The target is 4957_t:CDS:1 from Glomeromycetes, possibly a single domain of that protein.

Target sequence: MNPSTTLEFMKSCAESSAACINCAQNMRDEGCAQQCRTNAALADCAEKLIALNAPQAINVAQLTIESAKHCNEICCQHQNEHCQACSQAAKNLAESLTHYQTLIKGTH

Starting nanobody, numbered sequentially along the chain: QVQLVESGGGLVQAGGSLRLSCAASGRNFRILFMGWFRQAPGKERDIVAAIFPKVGKTYYADSVKGRFTISRDNAKNTVYLQMNSLKPEDTAVYYCNADAFGLGSNPFDDSWGQGTQVTVSS

The two are predicted to dock like this:
């Protein structure tokens, strides 16, 4: 896998984690805030495993895709800037990690 | 908007050392990624080294592993590239890149510095 492609997957993880932490800190809906914290934790783990080229990264990426889709769905229902940023970053993360899995599976 | 100011380039003999720095400035932002890229004449811009501050990971291109070290100063939002054992093949324009998170309608900022020339004579 191309080094600059690897960095883009890691960037999408970092962006989603940052946006979701910010959203959770500024949100009154505790259910949404907890999902944002969960997504940030999975994104951080995915970022680290991708950086290590660990075989476990494909499985964590799948969990993170599922979490990110859920985070996008619930955050897009809130109109404030924090939630919109989190929703967009989560959508981008799910798309990015789906691409990551395709590339990893395609190299086997 | 995050602005990046690079310094430290120049001319050096093979085997020598240079230290590049890149200072990020702006309003109400957090650095998610900072990295050094280089572009030799007629070549594409390639990654040299990067740092992801939150997860604490650094990355190095194979061609520079063991010779170059990326580090950062959190208090100044500044990254450094210590370049040792320089080779003529390291001759390029070196660019700083940062990905930052801020608030607003476009919360993500992917910024590039102006570039600094590094020339390694044989």
């Amino acid at each position: 896998m191309n080094p600059s492609t690897t960095l883009e997957f890691m960037k999408s993880c970092a962006e989603s984690s940052a946006a979701c932490i910010n959203c959770a800190q500024n949100m009154r809906d505790e259910g949404c805030a907890q999902q944002c914290r969960t997504n940030a934790a999975l994104a951080d783990c995915a970022e680290k495993l991708i950086a290590l080229n660990a075989p476990q990264a494909i499985n964590v990426a799948q969990l993170t895709i599922e979490s990110a889709k859920h985070c996008n769905e619930i955050c897009c229902q809130h109109q404030n800037e924090h939630c919109q940023a989190c929703s967009q970053a989560a959508k981008n993360l799910a798309e990015s990690l789906t691409h990551y899995q395709t590339l990893i599976k395609g190299t086997h | 908007q995050v602005q990046l100011v690079e310094s430290g380039g120049g001319l050096v003999q093979a085997g020598g050392s240079l230290r590049l720095s890149c200072a990020a400035s702006g309003r109400n932002f957090r650095i998610l990624f900072m990295g050094w890229f280089r572009q030799a004449p007629g070549k594409e811009r390639d990654i040299v080294a990067a740092i992801f501050p939150k997860v604490g990971k650094t990355y190095y291109a194979d061609s520079v592993k063991g010779r170059f070290t990326i580090s950062r100063d959190n208090a100044k939002n500044t990254v450094y590239l210590q370049m040792n054992s320089l080779k003529p093949e390291d001759t390029a324009v070196y660019y700083c890149n940062a990905d930052a998170f801020g608030l607003g309608s476009n919360p993500f900022d992917d910024s590039w510095g102006q570039g600094t020339q590094v020339t390694v004579s044989s």

All structures and binding effects here are computed estimates that experiments would still have to confirm.

What happens if the binder changes from D to R at position 110? D110, in the CDR3 loop, only grazes the target's K11. The substitution is predicted to weaken binding, and the starting design stays. The variant has no reliable modelled position on the target. Putting a positive charge where a negative one lay near a lysine may be the trouble.

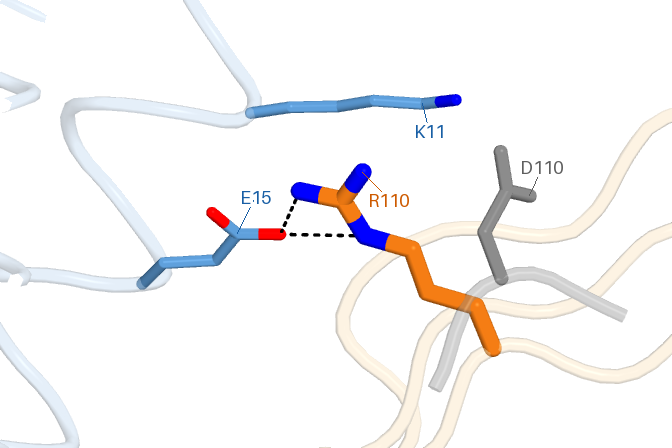
The D to R substitution at binder position 110 is shown near target K11 and E15, with the old side chain gray, the new one orange and target residues blue. Here and below, any dashes link polar atoms that lie close in one sampled model; the text goes by what most predictions agree on, which may be fewer bonds.

How about V to R at position 55 together with F to M at position 108? The binder's V55, in CDR2, rests on target E47 and K48, while its F108, in CDR3, lies against target E15 and A89. Predicted binding is essentially unchanged, and neither substitution is kept. Neither new side chain holds a steady contact, and the binder shifts. Its L32 leaves target A14 and E15, but its I31 reaches A18 and A19 and its F33 backbone hydrogen-bonds to E15. The gains may offset the losses.

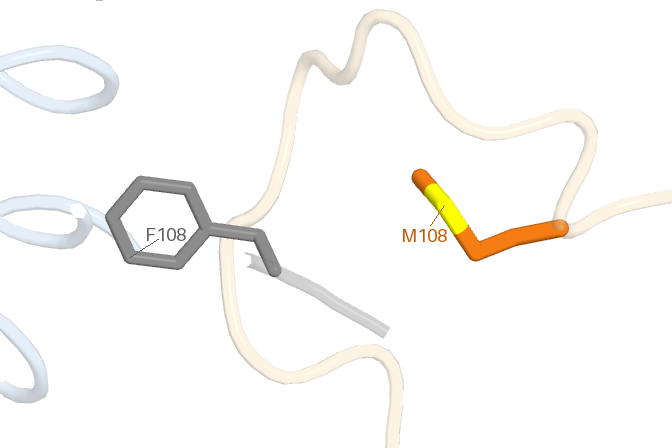
The F to M substitution at binder position 108 is shown with the old binder laid onto the new pose and no target residue close enough to draw.

What follows from F to R at position 33 and V to Q at position 55? The binder's F33, in CDR1, sits against target L7 and K11, and V55 against target E47 and K48. This design scores far below the start, with no dependable docking arrangement. Arginine beside the target's lysine could be repulsive, but both substitutions replace hydrophobic side chains with polar ones, and their effects cannot be separated.

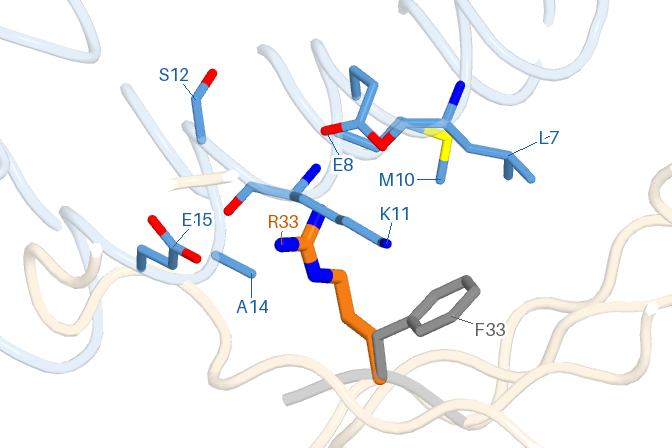
The F to R substitution at binder position 33 is laid onto the earlier pose, among target residues including L7, M10, K11, A14 and E15.

What does L to N at position 32 do? This CDR1 leucine covers target A14, E15 and A18 along one helix. The predicted effect is strongly negative, and the binder can no longer be placed with confidence. Asparagine is close to leucine in size, so polarity is the likely cause: the methyl groups of alanines offer an amide nothing to hydrogen-bond with.

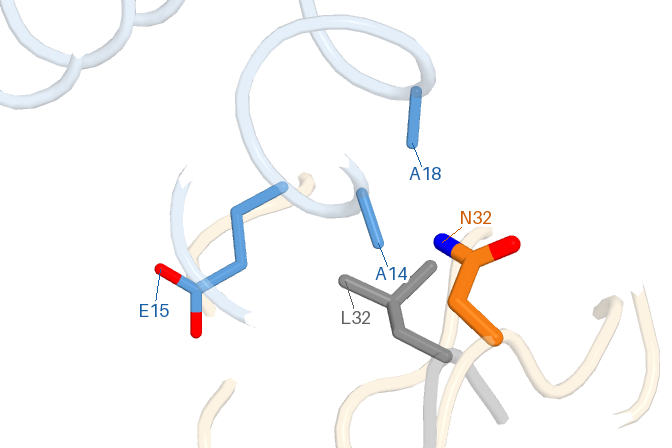
The L to N substitution at binder position 32 is shown beside target A14, E15 and A18.

Now what of V to I at position 55 combined with D to P at position 99? V55 touches target E47 and K48, and the binder's D99, in CDR3, presses against target E15 despite their shared negative charge. The pair is expected to reduce affinity sharply, and the modelled complex becomes uncertain. Proline removes the charge conflict, but it also restricts the backbone and might distort CDR3. This design alone cannot show which substitution is responsible.

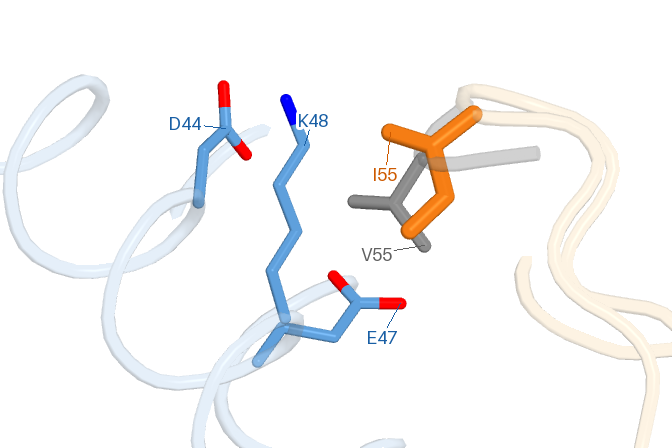
The V to I substitution at binder position 55 is laid onto the earlier pose, next to target D44, E47 and K48.

And V to I at position 55 by itself, at that same contact with target E47 and K48? It is predicted to strengthen binding, and this becomes the best design so far. I55 keeps both partners, and the neighbouring binder residue K54 now settles against target D44. The extra carbon probably fits better along the hydrocarbon stems of the charged target side chains. The result also points to proline as the problem in the previous design.

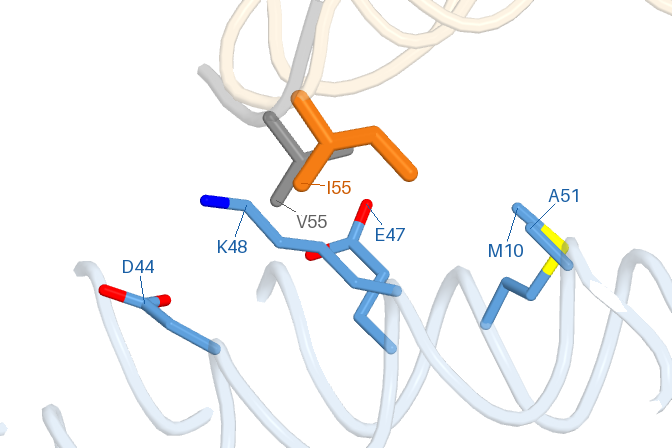
The V to I substitution at binder position 55 is shown with target M10, D44, E47, K48 and A51.

With I55 in place, what comes of F to Q at position 33 and K to H at position 54? The binder's F33 now leans on target K11, while its K54, in CDR2, hydrogen-bonds to target S17 and forms a salt bridge with D44. The design scores far below the best so far and yields no trustworthy placement. Glutamine gives up the aromatic surface, and histidine is shorter than lysine and mostly uncharged, so either could contribute.

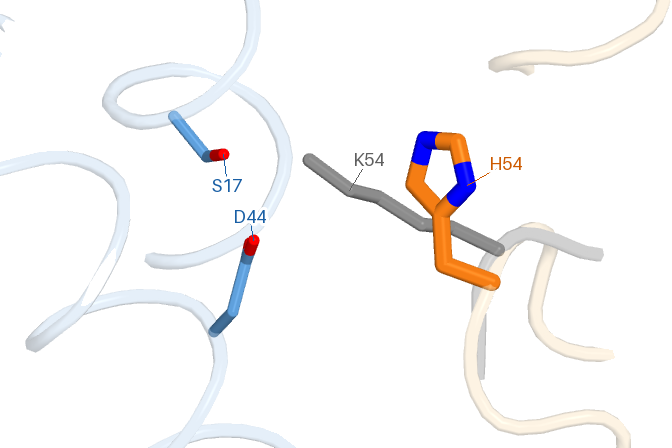
The K to H substitution at binder position 54 is laid onto the earlier pose, near target S17 and D44.

How does the binder fare with K to R at position 54 and S to N at position 105? K54 links target S17 and D44, and S105, in CDR3, just brushes target E81. The predicted effect is about neutral, so neither substitution is carried forward. R54 preserves both links, adds a salt bridge to target E47 and touches A14, while N105 remains peripheral. A long, positive side chain seems to suit this acidic spot, though the added contacts bring no evident gain.

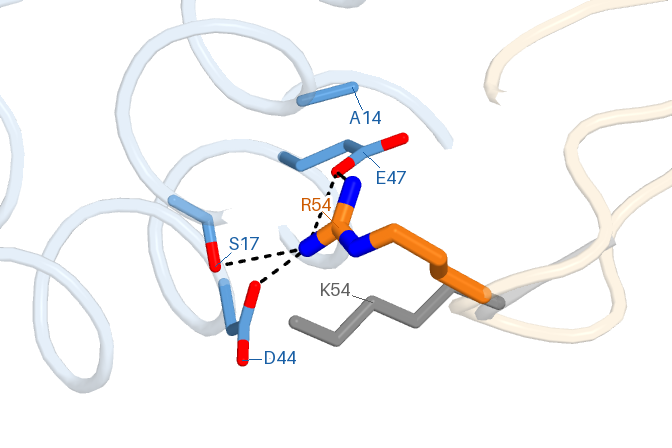
The K to R substitution at binder position 54 is shown with target A14, S17, D44 and E47.

What if K to Y at position 57 accompanies S to N at position 105? The binder's K57, in CDR2, touches target A51, and S105 is at the fringe of target E81. This combination is expected to enhance affinity greatly, and both substitutions enter the best design so far. Y57 spans target M10 as well as A51, whereas N105 still hardly meets E81. A ring covering that hydrophobic patch is the more plausible explanation, although this pair does not isolate it.

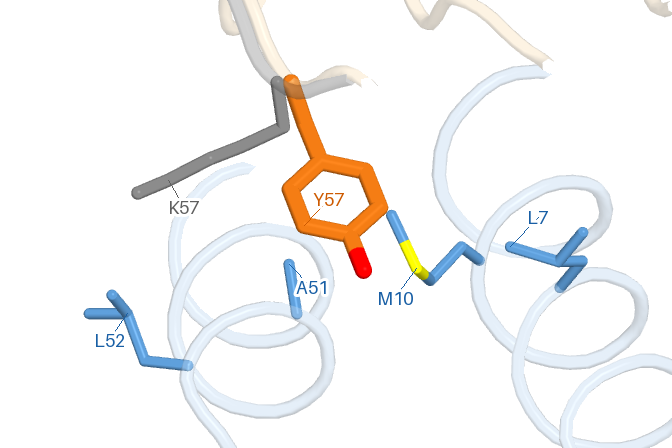
The K to Y substitution at binder position 57 is shown with target L7, M10, A51 and L52.

What is the effect of P to R at position 107, where the CDR3 proline rests on target A85? The design scores above its parent and takes over as the best so far. R107 itself makes no lasting contact with the target. Instead, binder L103 settles on target N22 and hydrogen-bonds to it through its backbone, and binder N106 also hydrogen-bonds to N22. Removing the rigid proline may let the loop rearrange to reach this residue.

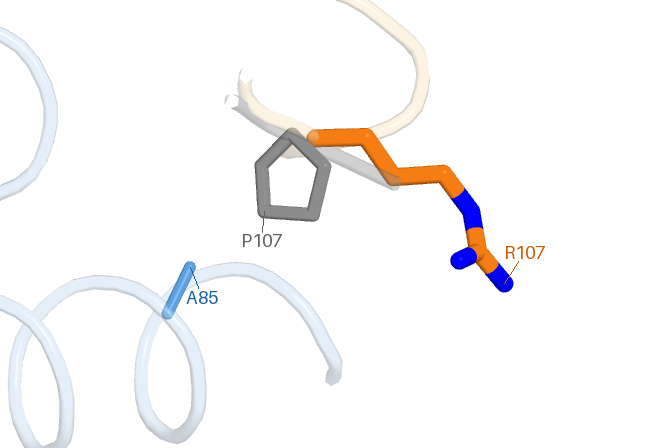
The P to R substitution at binder position 107 is shown near target A85.

Where do Y to K at position 57 and F to L at position 101 lead? Y57 covers target M10 and A51, and the binder's F101, in CDR3, stretches across target A18, A19 and N22. Together they are predicted to weaken binding greatly, and both are dropped. K57 retains only A51, L101 retains only A18, and binder N106 slips off target E81. Losing ring surface at two separate sites probably costs packing, in shares this design cannot resolve.

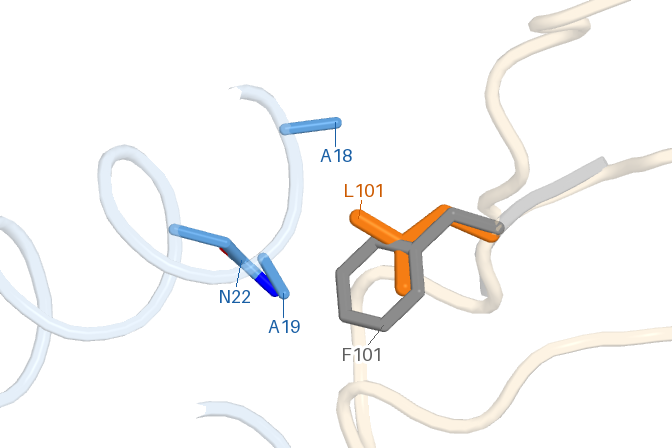
The F to L substitution at binder position 101 is shown with target A18, A19 and N22.

What about D to F at position 99, where the binder's aspartate still lies against the negative E15 of the target? The substitution is expected to hurt, so D99 stays. F99 touches E15 without any charge repulsion, and the contacts do not explain the loss. Relieving an apparent charge conflict need not improve a prediction.

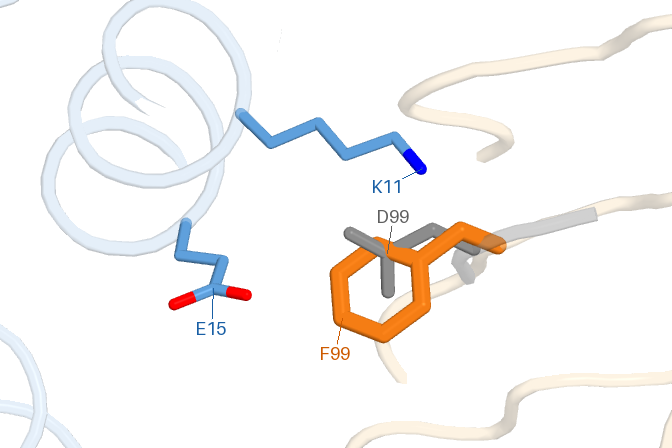
The D to F substitution at binder position 99 is shown beside target K11 and E15.

What do two added hydroxyl groups do, through F to Y at position 33 and F to Y at position 108? F33 lies on target K11, and F108 on target E15 and A89. The predicted effect is large and negative. Y33 keeps its contact, while Y108 stays on E15 and hydrogen-bonds to its backbone but loses A89. Fitting in a hydroxyl may displace a ring or bury a polar group at a cost, and either position could be responsible.

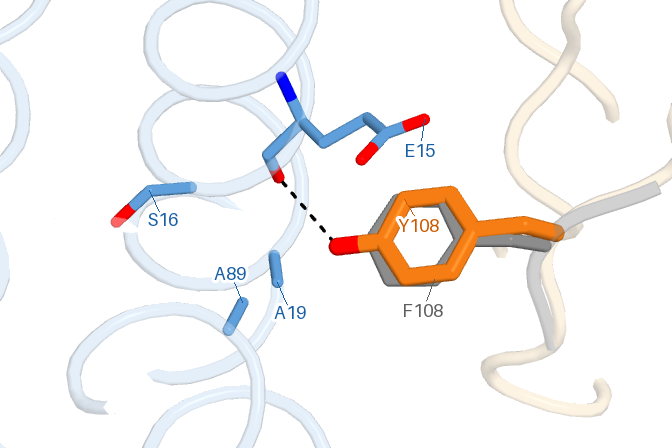
The F to Y substitution at binder position 108 is shown with target E15, S16, A19 and A89.

How does Y to N at position 57 play out over target M10 and A51? It scores far below the best design so far. N57 still touches both residues and even adds a hydrogen bond to target E47. Elsewhere the contacts reshuffle: binder F52 reaches E47, but binder K54 loses its packing against D44 and binder L103 lets go of N22. A small amide probably covers the patch less well than a ring, even with the same neighbours.

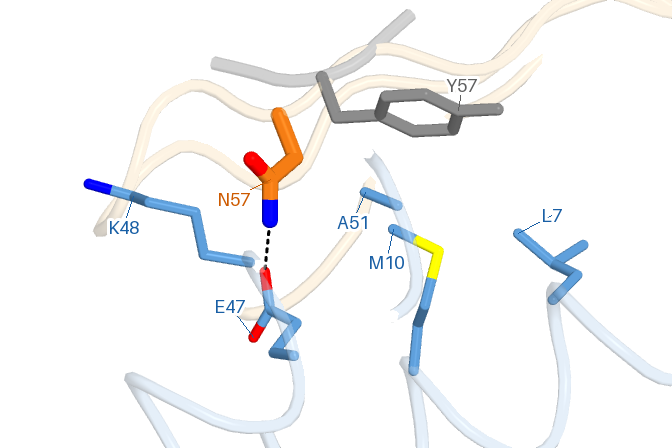
The Y to N substitution at binder position 57 is shown with target L7, M10, E47, K48 and A51.

And F to Y at position 101, where the ring lies over target A18, A19 and N22? Expected affinity stays about level, and F101 is retained. Y101 keeps the same partners, although the backbone hydrogen bond from binder L103 to N22 disappears. The ring appears to be what matters here, with the hydroxyl tolerated.

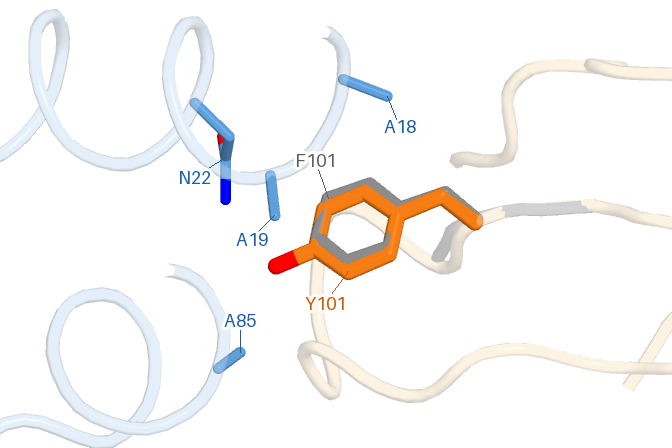
The F to Y substitution at binder position 101 is shown with target A18, A19, N22 and A85.

What results from F to V at position 33 with Y to S at position 57? The outgoing rings touch target K11 and the target's M10 and A51, respectively. This design is expected to reduce affinity severely. V33 has no stable partner, S57 turns to hydrogen-bond with target E47, and the binder shifts so that its L32 loses target A14, E15 and A18. The two smaller side chains may together be unable to hold the original orientation.

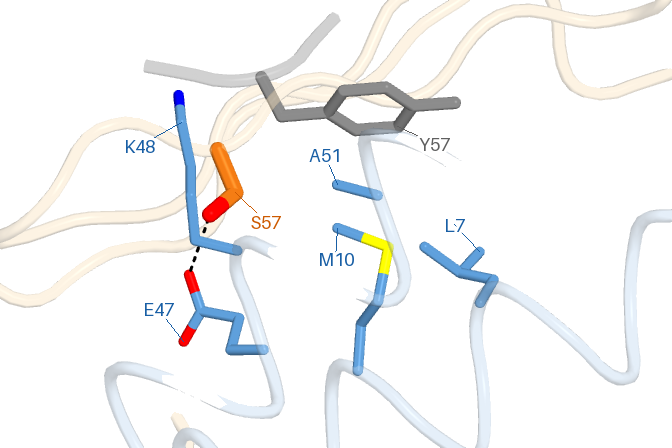
The Y to S substitution at binder position 57 is shown with target L7, M10, E47, K48 and A51.

What does Y to K at position 57 do alone, replacing the ring on target M10 and A51? It is predicted to weaken binding, so tyrosine remains. K57 reaches A51 but misses M10, which supports crediting the ring with at least part of the earlier gain. The drop is smaller than when leucine also occupied position 101, suggesting that the leucine carried its own cost.

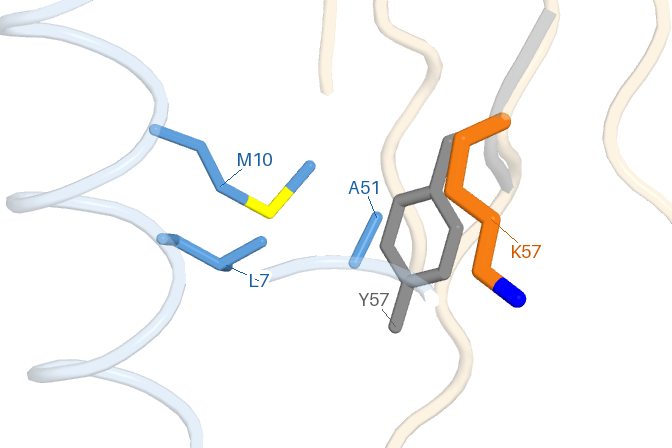
The Y to K substitution at binder position 57 is shown with target L7, M10 and A51.

What happens with F to P at position 101, the binder's contact with target A18, A19 and N22? The design scores below the best so far and is set aside. P101 has no consistent contact, and binder L103 loses target N22. Binder D110 gains a salt bridge to target K11, but the new contacts apparently fail to make up for the missing ring and the loosened loop.

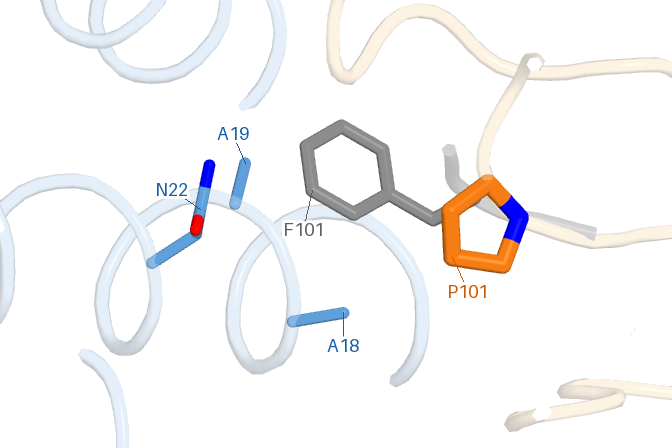
The F to P substitution at binder position 101 is shown with target A18, A19 and N22.

The best design overall carries V to I at position 55, K to Y at position 57, S to N at position 105 and P to R at position 107. It scores far above the start, and its interface is confidently modelled.

Final sequence: QVQLVESGGGLVQAGGSLRLSCAASGRNFRILFMGWFRQAPGKERDIVAAIFPKIGYTYYADSVKGRFTISRDNAKNTVYLQMNSLKPEDTAVYYCNADAFGLGNNRFDDSWGQGTQVTVSS

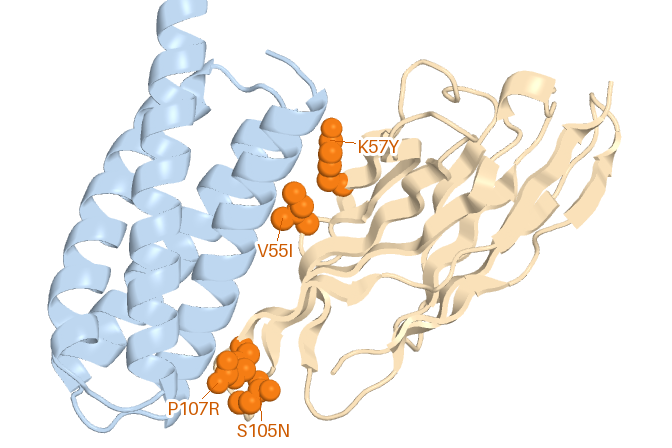
The final complex is shown with the target pale blue, the binder pale orange and the side chains that differ from the start as orange spheres.

So what does this target want from a binder? The predictions favor hydrophobic cover for its helices: leucine at binder position 32 over A14 and A18, isoleucine at 55 against E47 and K48, tyrosine at 57 over M10 and A51, and phenylalanine or tyrosine at 101 across A18, A19 and N22. Binder F33 on K11 and F108 on E15 and A89 also look worth keeping, although they change only in paired substitutions, and the untested F52 lies on L7, M10 and K11. Among polar contacts, the predictions favor lysine or arginine at binder position 54 facing S17 and D44, and a CDR3 that reaches N22, as it does with arginine replacing proline at 107.

They disfavor asparagine at binder position 32, lysine or asparagine at 57, proline at 99 or 101, phenylalanine at 99 and arginine at 110. In these models, a new hydrogen bond seldom repays the loss of a well-placed hydrophobic side chain.